# A nanobody on the helix and strand surface of a RidA protein

A proline set within a helix is the most distinctive residue of this site on a bacterial RidA family protein. Its nonpolar ring lies near alanine, valine and methionine side chains, with a strand and a charged loop alongside.

Target sequence: MSKAVIDTASATVYISGQVDWDMNHQVSCHTVEGQLKKVLTNLTTVLDAAGSSIENLLNLRIYVRGELGEFMGDIAPILVQYLGESRPALTGIGVASLASKEILVEIEATAALK

Starting nanobody: QVQLQESGGGLVQAGGSLRLSCAGSGRLSDNYLIAWFRQAPGKEREFVSSIGLSTGKTVYRDSVKGRFTIARDNAANAVYLQMNSLKPEDTAVYYCAAFDLRILQYYWGQGTQVTVSS

Computed backbone of the complex, before any changes:
């Protein structure tokens, strides 16, 4: 299962949903904010490995378990700090479930190669 | 669409203080998160601080914690950044940004220069 797939013809990388899982599929944090910080760290790692960066993000989809509006005030400061000047197309979605009950937030993305 | 105007920048000696203000041309709705960013010459724009207008929740970059304070001033329809114990490395153009939490869009101000001399 690939974390990212590169289309060299369009110079675009497609990044699978990132979650707060270690090598053993265990979460490190039990809050939306804590998991989001780990997810964003994982996303940066994938972007770097693919030859991309935060500045090259094209699209972000943010999935939150539950009612999105209840969490947006808590996650927005973290997103703003992470993105800086980067202005990808952003979509936020409240969902009934993610990969396990411990997973509270997931981010999938597309980015341009450097 | 909100228009933002920064003010309060200037020249100050190290150890001094400045207060920046970010005023909205229209009402600063509770749906906004207001953030300050800064950009030194030749460097990328970096996050400084934010305040969520509905929750009052504040966030600070580690290097400014304890020295800078962000707060809302409803009477002035503005957000201010109080900067104390200023250091030469705080020298930058400071930008105000509004992040609309409902549509996930940024609106930027024009920037105000802060120069801290030793």
């Amino acid at each position: 299962m690939s974390k990212a797939v590169i289309d060299t013809a369009s110079a675009t990388v497609y990044i699978s949903g990132q979650v707060d899982w270690d090598m053993n599929h265990q979460v490190s944090c039990h809050t939306v904010e804590g998991q989001l910080k780990k997810v964003l760290t994982n996303l940066t790692t994938v972007l770097d490995a693919a030859g991309s960066s935060i500045e090259n993000l094209l699209n972000l989809r943010i999935y939150v378990r539950g009612e999105l509006g209840e969490f947006m005030g808590d996650i927005a400061p973290i997103l703003v700090q992470y993105l800086g000047e980067s202005r990808p197309a952003l979509t936020g979605i409240g969902v009934a479930s993610l990969a396990s009950k411990e997973i509270l937030v997931e981010i999938e993305a597309t980015a341009a190669l450097k | 669409q909100v228009q933002l105007q920064e003010s309060g920048g200037g020249l100050v000696q190290a150890g001094g203080s400045l207060r920046l203000s970010c005023a909205g041309s229209g009402r600063l709705s509770d749906n906004y998160l207001i953030a300050w960013f800064r950009q030194a010459p030749g460097k990328e724009r970096e996050f400084v601080s934010s305040i969520g207008l509905s929750t009052g929740k504040t966030v600070y970059r580690d290097s400014v914690k304890g020295r800078f304070t962000i707060a809302r001033d409803n009477a002035a329809n503005a957000v201010y950044l109080q900067m104390n114990s200023l250091k030469p490395e705080d020298t930058a153009v400071y930008y105000c940004a509004a992040f609309d939490l409902r549509i996930l869009q940024y609106y930027w101000g024009q920037g105000t220069q802060v120069t801290v001399s030793s």

Residues are numbered sequentially along each chain, without an antibody numbering scheme. All structures and changes in binding were computed, and none was checked by experiment.

At the outset, the binder's Leu33 and Val59 rested on that proline, the target's Pro77. The binder's CDR3 loop reached from the helix to the strand at target Leu90, and its Lys57 formed a salt bridge with target Asp74. Each trial edited the parent sequence, meaning the best nanobody so far.

## The helix face and the neighbouring strand

Trial 1, Leu101→Met in CDR3, was predicted to improve binding. Leucine had only grazed the target's Met72 and Ala76, whereas methionine packed against both. Its longer, flexible side chain probably reached this nonpolar patch more easily. The edit entered the parent sequence.

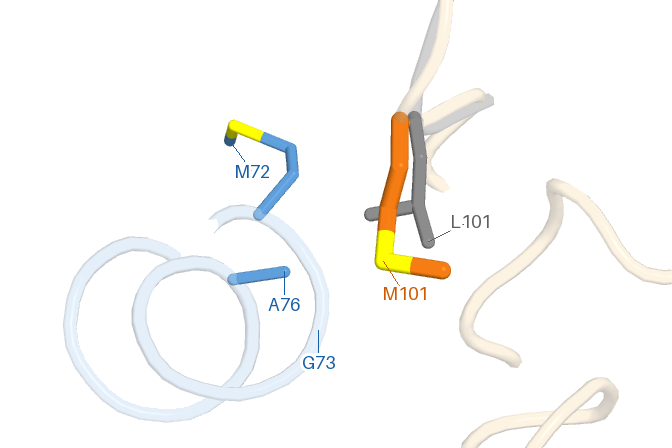
Leu101→Met near Met72, Gly73 and Ala76, with the old side chain gray, the new one orange and target residues blue. The close-ups each come from a single predicted structure, whose polar contacts are dashed; the text counts only contacts that most of the models share.

In trial 2, Leu33→Trp/Tyr106→Met was predicted to impair binding severely. Leu33, in CDR1, had covered target Ala76, Pro77 and Val80, while Tyr106, in CDR3, lay against Val80 and made a backbone hydrogen bond to target Arg87. The variant could not be placed reliably, and this trial could not separate the edits. Both were dropped.

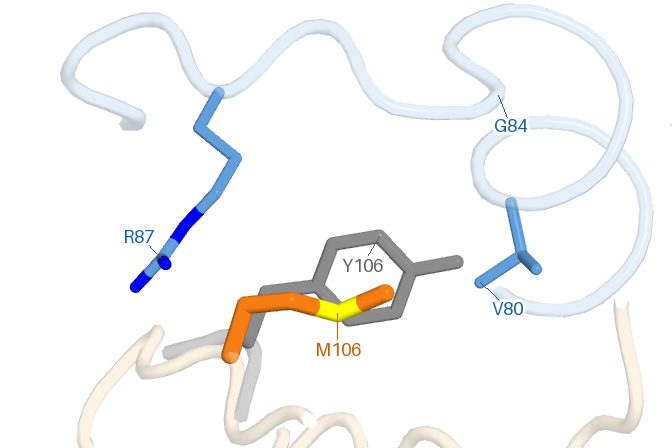
Tyr106→Met, overlaid on the earlier design's pose, near target Val80, Gly84 and Arg87.

Ser54→Gly/Leu104→Met, in trial 3, was predicted to improve binding, and both edits were kept. Position 54, in CDR2, made no lasting contact with either side chain. At CDR3 position 104, leucine had touched target Met72, Leu90 and Thr91, while methionine lay along Leu90, Thr91 and Gly92. A flexible chain may suit that strand, although neither edit was tested alone.

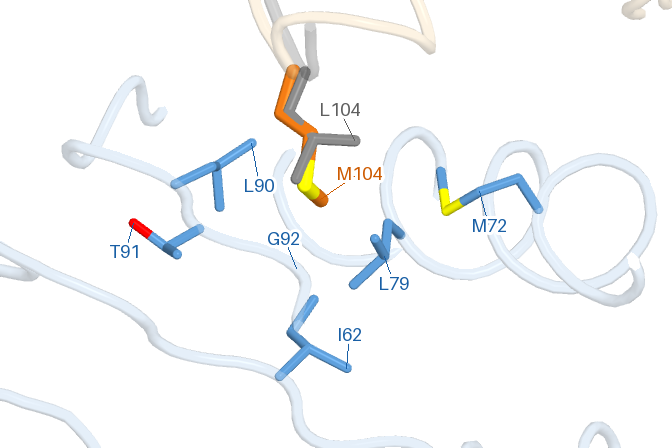
Leu104→Met among target residues including Met72, Leu90, Thr91 and Gly92.

Trial 4 combined Leu33→Val/Met104→Val and was predicted to impair binding sharply. With no dependable pose, it was discarded. Valine is shorter than either original residue, so it may have fallen short of the target's helix at Ala76 and Pro77, its strand at Leu90, or both.

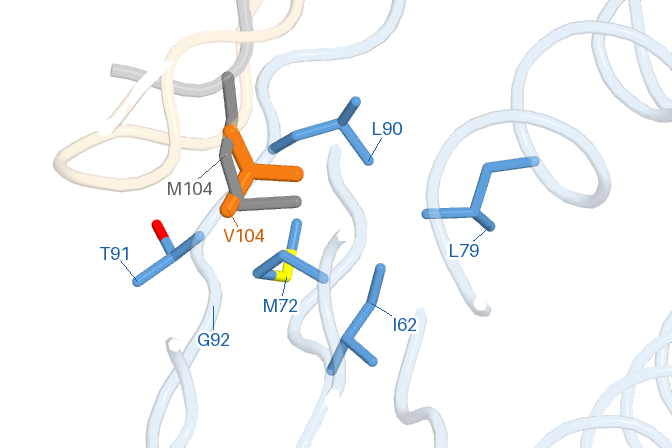
Met104→Val beside target Met72, Leu90, Thr91 and Gly92.

## CDR2 and the edges of the helix

Thr55→Ser, in trial 5, left predicted binding essentially unchanged and was not kept. Neither residue at this CDR2 position engaged the target consistently, so losing a methyl group plausibly mattered little. The binder's Trp108 gained contact with target Gly84, without evident benefit.

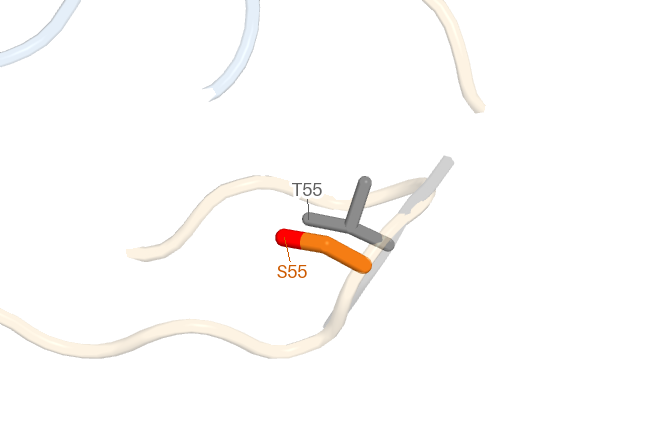
Thr55→Ser, with no target residue close enough to be drawn.

For trial 6, Leu33→Phe/Tyr106→Glu, the prediction was greatly impaired binding. In the parent sequence, Leu33 sat on target Ala76 and Pro77, and Tyr106 hydrogen-bonded to the backbone of target Gly84. The variant had no trustworthy pose and was set aside. Either a rigid ring against the helix or a new charge at 106 could have been responsible.

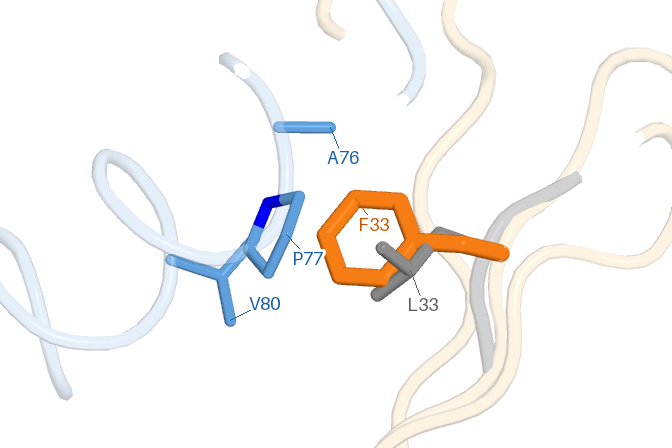
Leu33→Phe, superimposed on the earlier design's pose, near target Ala76, Pro77 and Val80.

Trial 7, Gly52→Asp in CDR2, made no appreciable difference to predicted binding. Aspartate brushed target Gly73, where glycine had made no regular contact. The binder's Leu33 also reached Gly73, and its Phe37 shifted from target Gly84 to Pro77 and Gln81, but its Arg45 lost both packing and a salt bridge with target Glu85. Gains and losses may have cancelled, and the parent sequence stayed.

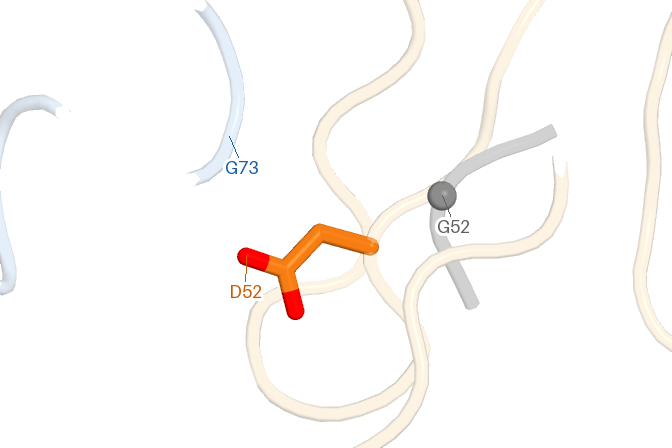
Gly52→Asp beside target Gly73.

## The nonpolar centre and its loop border

Phe99→His, in trial 8, was predicted to impair binding greatly and was dropped. This CDR3 phenylalanine had spanned target Ala76, Val80 and Leu90, linking helix and strand. No reliable pose emerged with histidine, whose smaller, polar ring probably suited these hydrocarbon neighbours poorly.

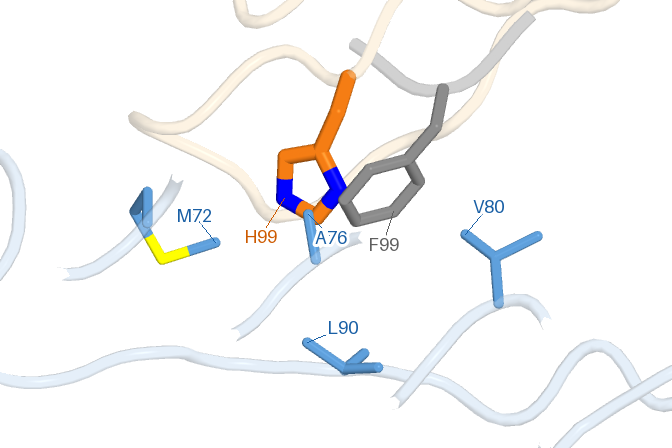
Phe99→His near target Met72, Ala76, Val80 and Leu90.

Trial 9 tested Met104→Thr, which was predicted to impair binding heavily. Methionine had followed the target strand from Leu90 to Gly92, while the threonine variant could not be positioned with confidence. Threonine is short, polar and branched next to the backbone, and any of these traits might hinder that fit. Methionine remained.

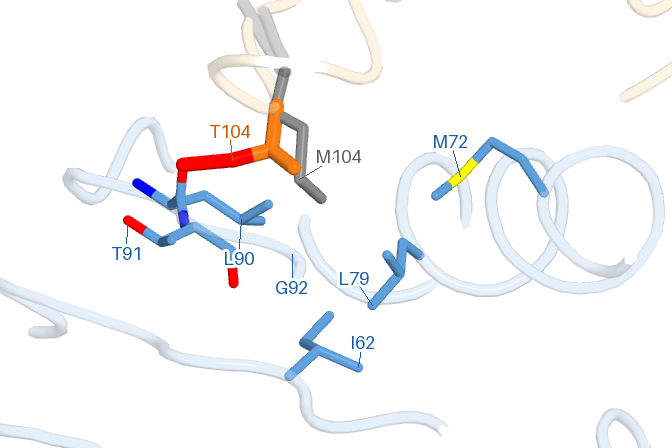
Met104→Thr near target Met72, Leu90, Thr91 and Gly92.

With Leu33→Gly in trial 10, binding was predicted to be much impaired. Glycine had no side chain to cover target Ala76 and Pro77, and the pose became uncertain. This lone edit, which was discarded, suggested that leucine's packing helped seat the nanobody.

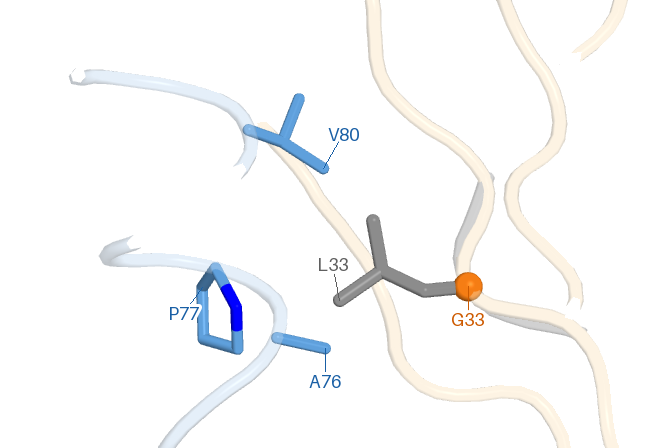
Leu33→Gly, laid onto the earlier design's pose, near target Ala76, Pro77 and Val80.

In trial 11, Ile103→Arg/Tyr106→Met was predicted to improve binding greatly, and both edits joined the parent sequence. Neither residue at CDR3 position 103 held a stable contact. Met106 packed on target Val80, replacing tyrosine's hydrogen bond to the Gly84 backbone. The binder's Trp108 settled on Gly84, while its Met104 left target Thr91 and Gly92.

Methionine suits a valine neighbour, but these contacts did not clearly explain so large a gain, and neither edit could be credited alone. Tolerance of Met106 here did point toward Trp33 as the trouble in trial 2, although the parent sequences differed.

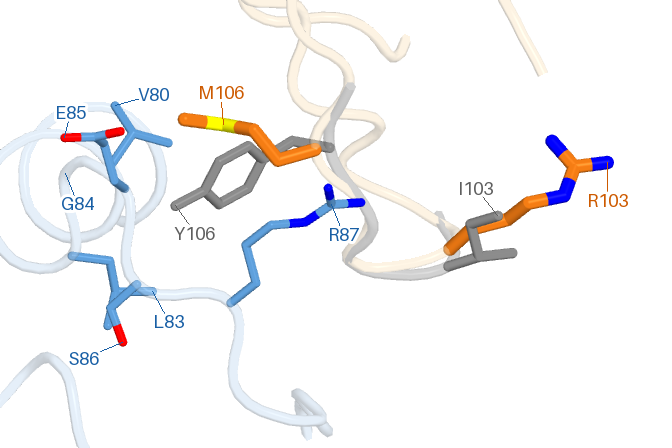
Ile103→Arg/Tyr106→Met near target residues including Val80, Gly84 and Arg87.

## Around Ala76, Pro77 and Val80 of the target

Trial 12, Leu33→Asp/Ser50→His, was predicted to impair binding strongly and was not retained. Asp33 kept leucine's contact with target Ala76 but lost Pro77. In CDR2, Ser50 had only skimmed Pro77, whereas His50 pressed on it and on target Val80; meanwhile the binder's Val59 lost Pro77. A carboxylate on a nonpolar surface, crowding by histidine, or both may explain the result.

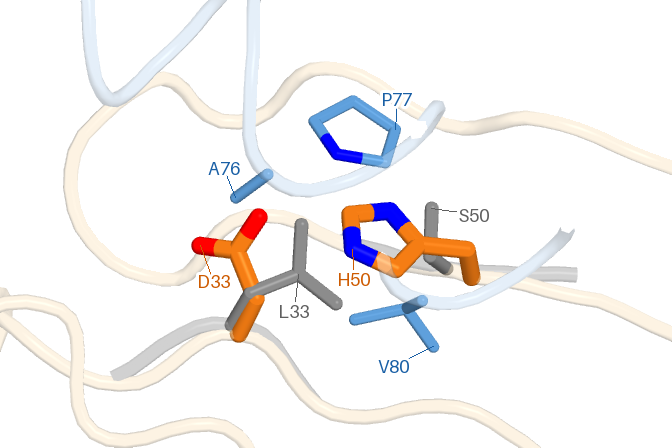
Leu33→Asp/Ser50→His against target Ala76, Pro77 and Val80.

A large impairment of binding was predicted for Phe99→Gln in trial 13. The ring that had covered target Ala76, Val80 and Leu90 gave way to a polar amide, and no convincing pose remained. As with histidine, the likely cost was lost hydrophobic packing, and Phe99 stayed.

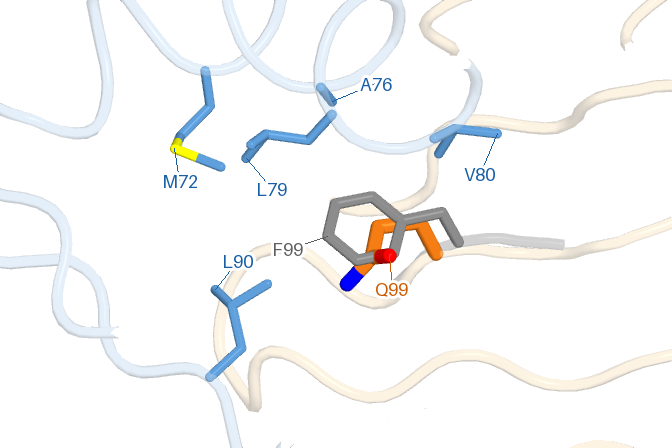
Phe99→Gln among target residues including Ala76, Val80 and Leu90.

Leu33→Lys, in trial 14, was predicted to impair binding drastically and was dropped. The variant's placement was unreliable. Lysine has a hydrocarbon stem, but it probably could not reproduce leucine's compact fit on target Ala76 and Pro77, and its charge would be costly to bury.

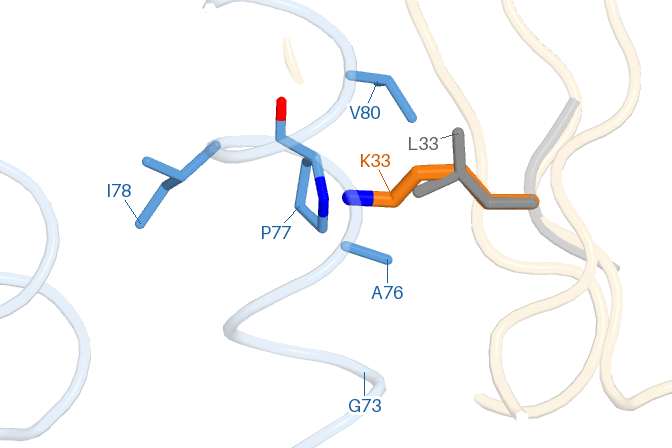
Leu33→Lys, overlaid on the earlier design's pose, near target residues including Ala76, Pro77 and Val80.

Trial 15 paired Ser50→Gly/Phe99→Tyr and was predicted to impair binding severely. It yielded no secure pose and was abandoned. Glycine removed a side chain that had lightly touched target Pro77, while tyrosine added a hydroxyl to the ring facing target Ala76, Val80 and Leu90. Burying that hydroxyl was a plausible penalty, but it was not isolated.

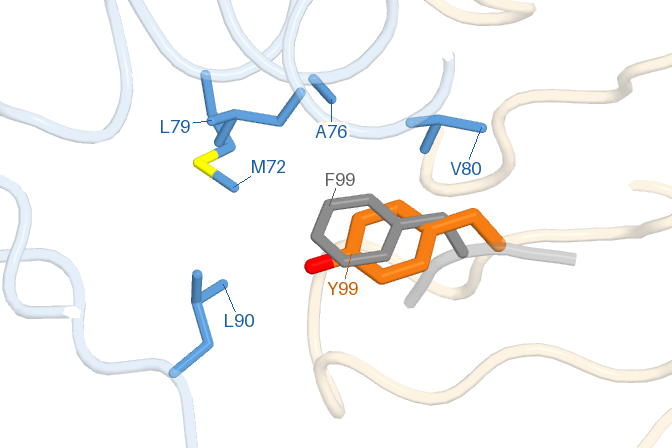
Phe99→Tyr near target residues including Ala76, Val80 and Leu90.

## The patch beside the target's Met72

Ser50→Ile/Met104→Ile, in trial 16, was predicted to impair binding greatly, so the parent sequence stood. Ser50 had grazed target Pro77 and Met104 had rested on target Met72 and Leu90; the variant had no dependable pose. Isoleucine shares the early branching of valine and threonine, hinting that shape mattered at 104, though added bulk at 50 could also have hurt.

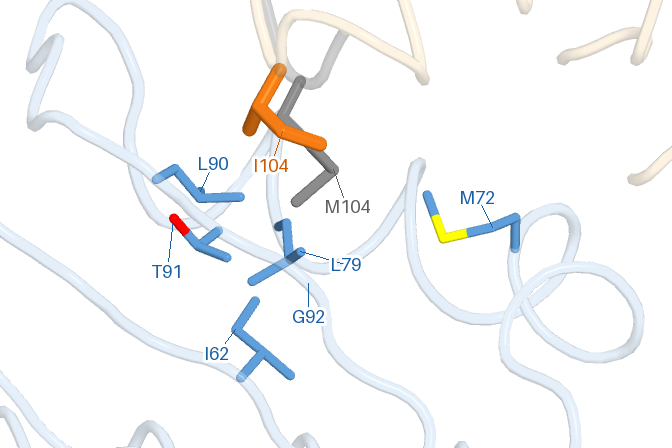
Met104→Ile among target residues including Ile62, Met72 and Leu90.

Trial 17, Met101→Arg, was predicted to impair binding and was not kept. Arginine still packed on target Met72 and Ala76, as methionine had, so the contact partners alone did not explain the decline. Its charged tip was presumably less suited to this nonpolar patch.

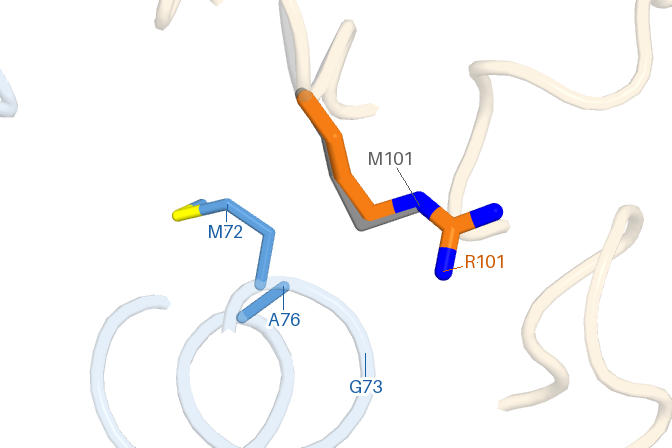
Met101→Arg near target Met72, Gly73 and Ala76.

## What the target wants from a binder

The best design came from trial 11 and carried Ser54→Gly/Leu101→Met/Ile103→Arg/Leu104→Met/Tyr106→Met. Its interface was modelled confidently, and its binding was predicted to be greatly improved over the start.

Final nanobody: QVQLQESGGGLVQAGGSLRLSCAGSGRLSDNYLIAWFRQAPGKEREFVSSIGLGTGKTVYRDSVKGRFTIARDNAANAVYLQMNSLKPEDTAVYYCAAFDMRRMQMYWGQGTQVTVSS

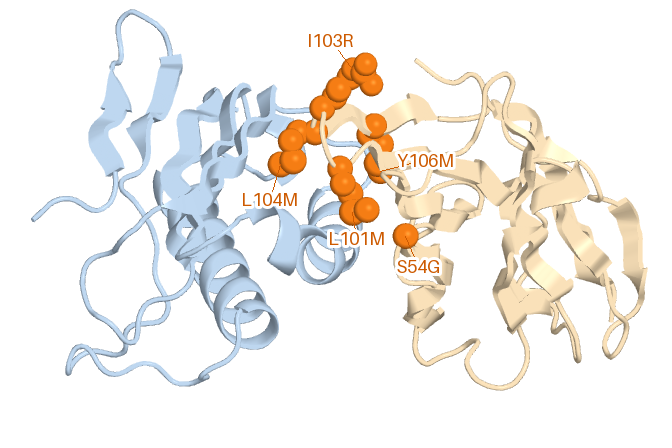
The whole final complex, with the target pale blue, the binder pale orange and side chains that differ from the start as orange spheres.

The predictions favor nonpolar side chains of the right shape along the target's helix and strand. The binder's Leu33 should cover target Ala76 and Pro77, and its Phe99 should span target Ala76, Val80 and Leu90; every variant altering either fared much worse. Methionine is favored at binder position 101, against target Met72 and Ala76. It also suits 104, beside target Leu90, and 106, on target Val80, although those gains came in paired edits.

Around this centre, the binder's Lys57 and Arg45 formed salt bridges with target Asp74 and Glu85, and its Glu44 sat near the like-charged target Glu55, but none was edited. Changes at binder positions 52 and 55 offered no benefit. The predictions argue against polar or charged replacements at 33, 99 and 101, against removing the side chain at 33, and, more tentatively, against aromatic rings at 33 or side chains branched next to the backbone at 104.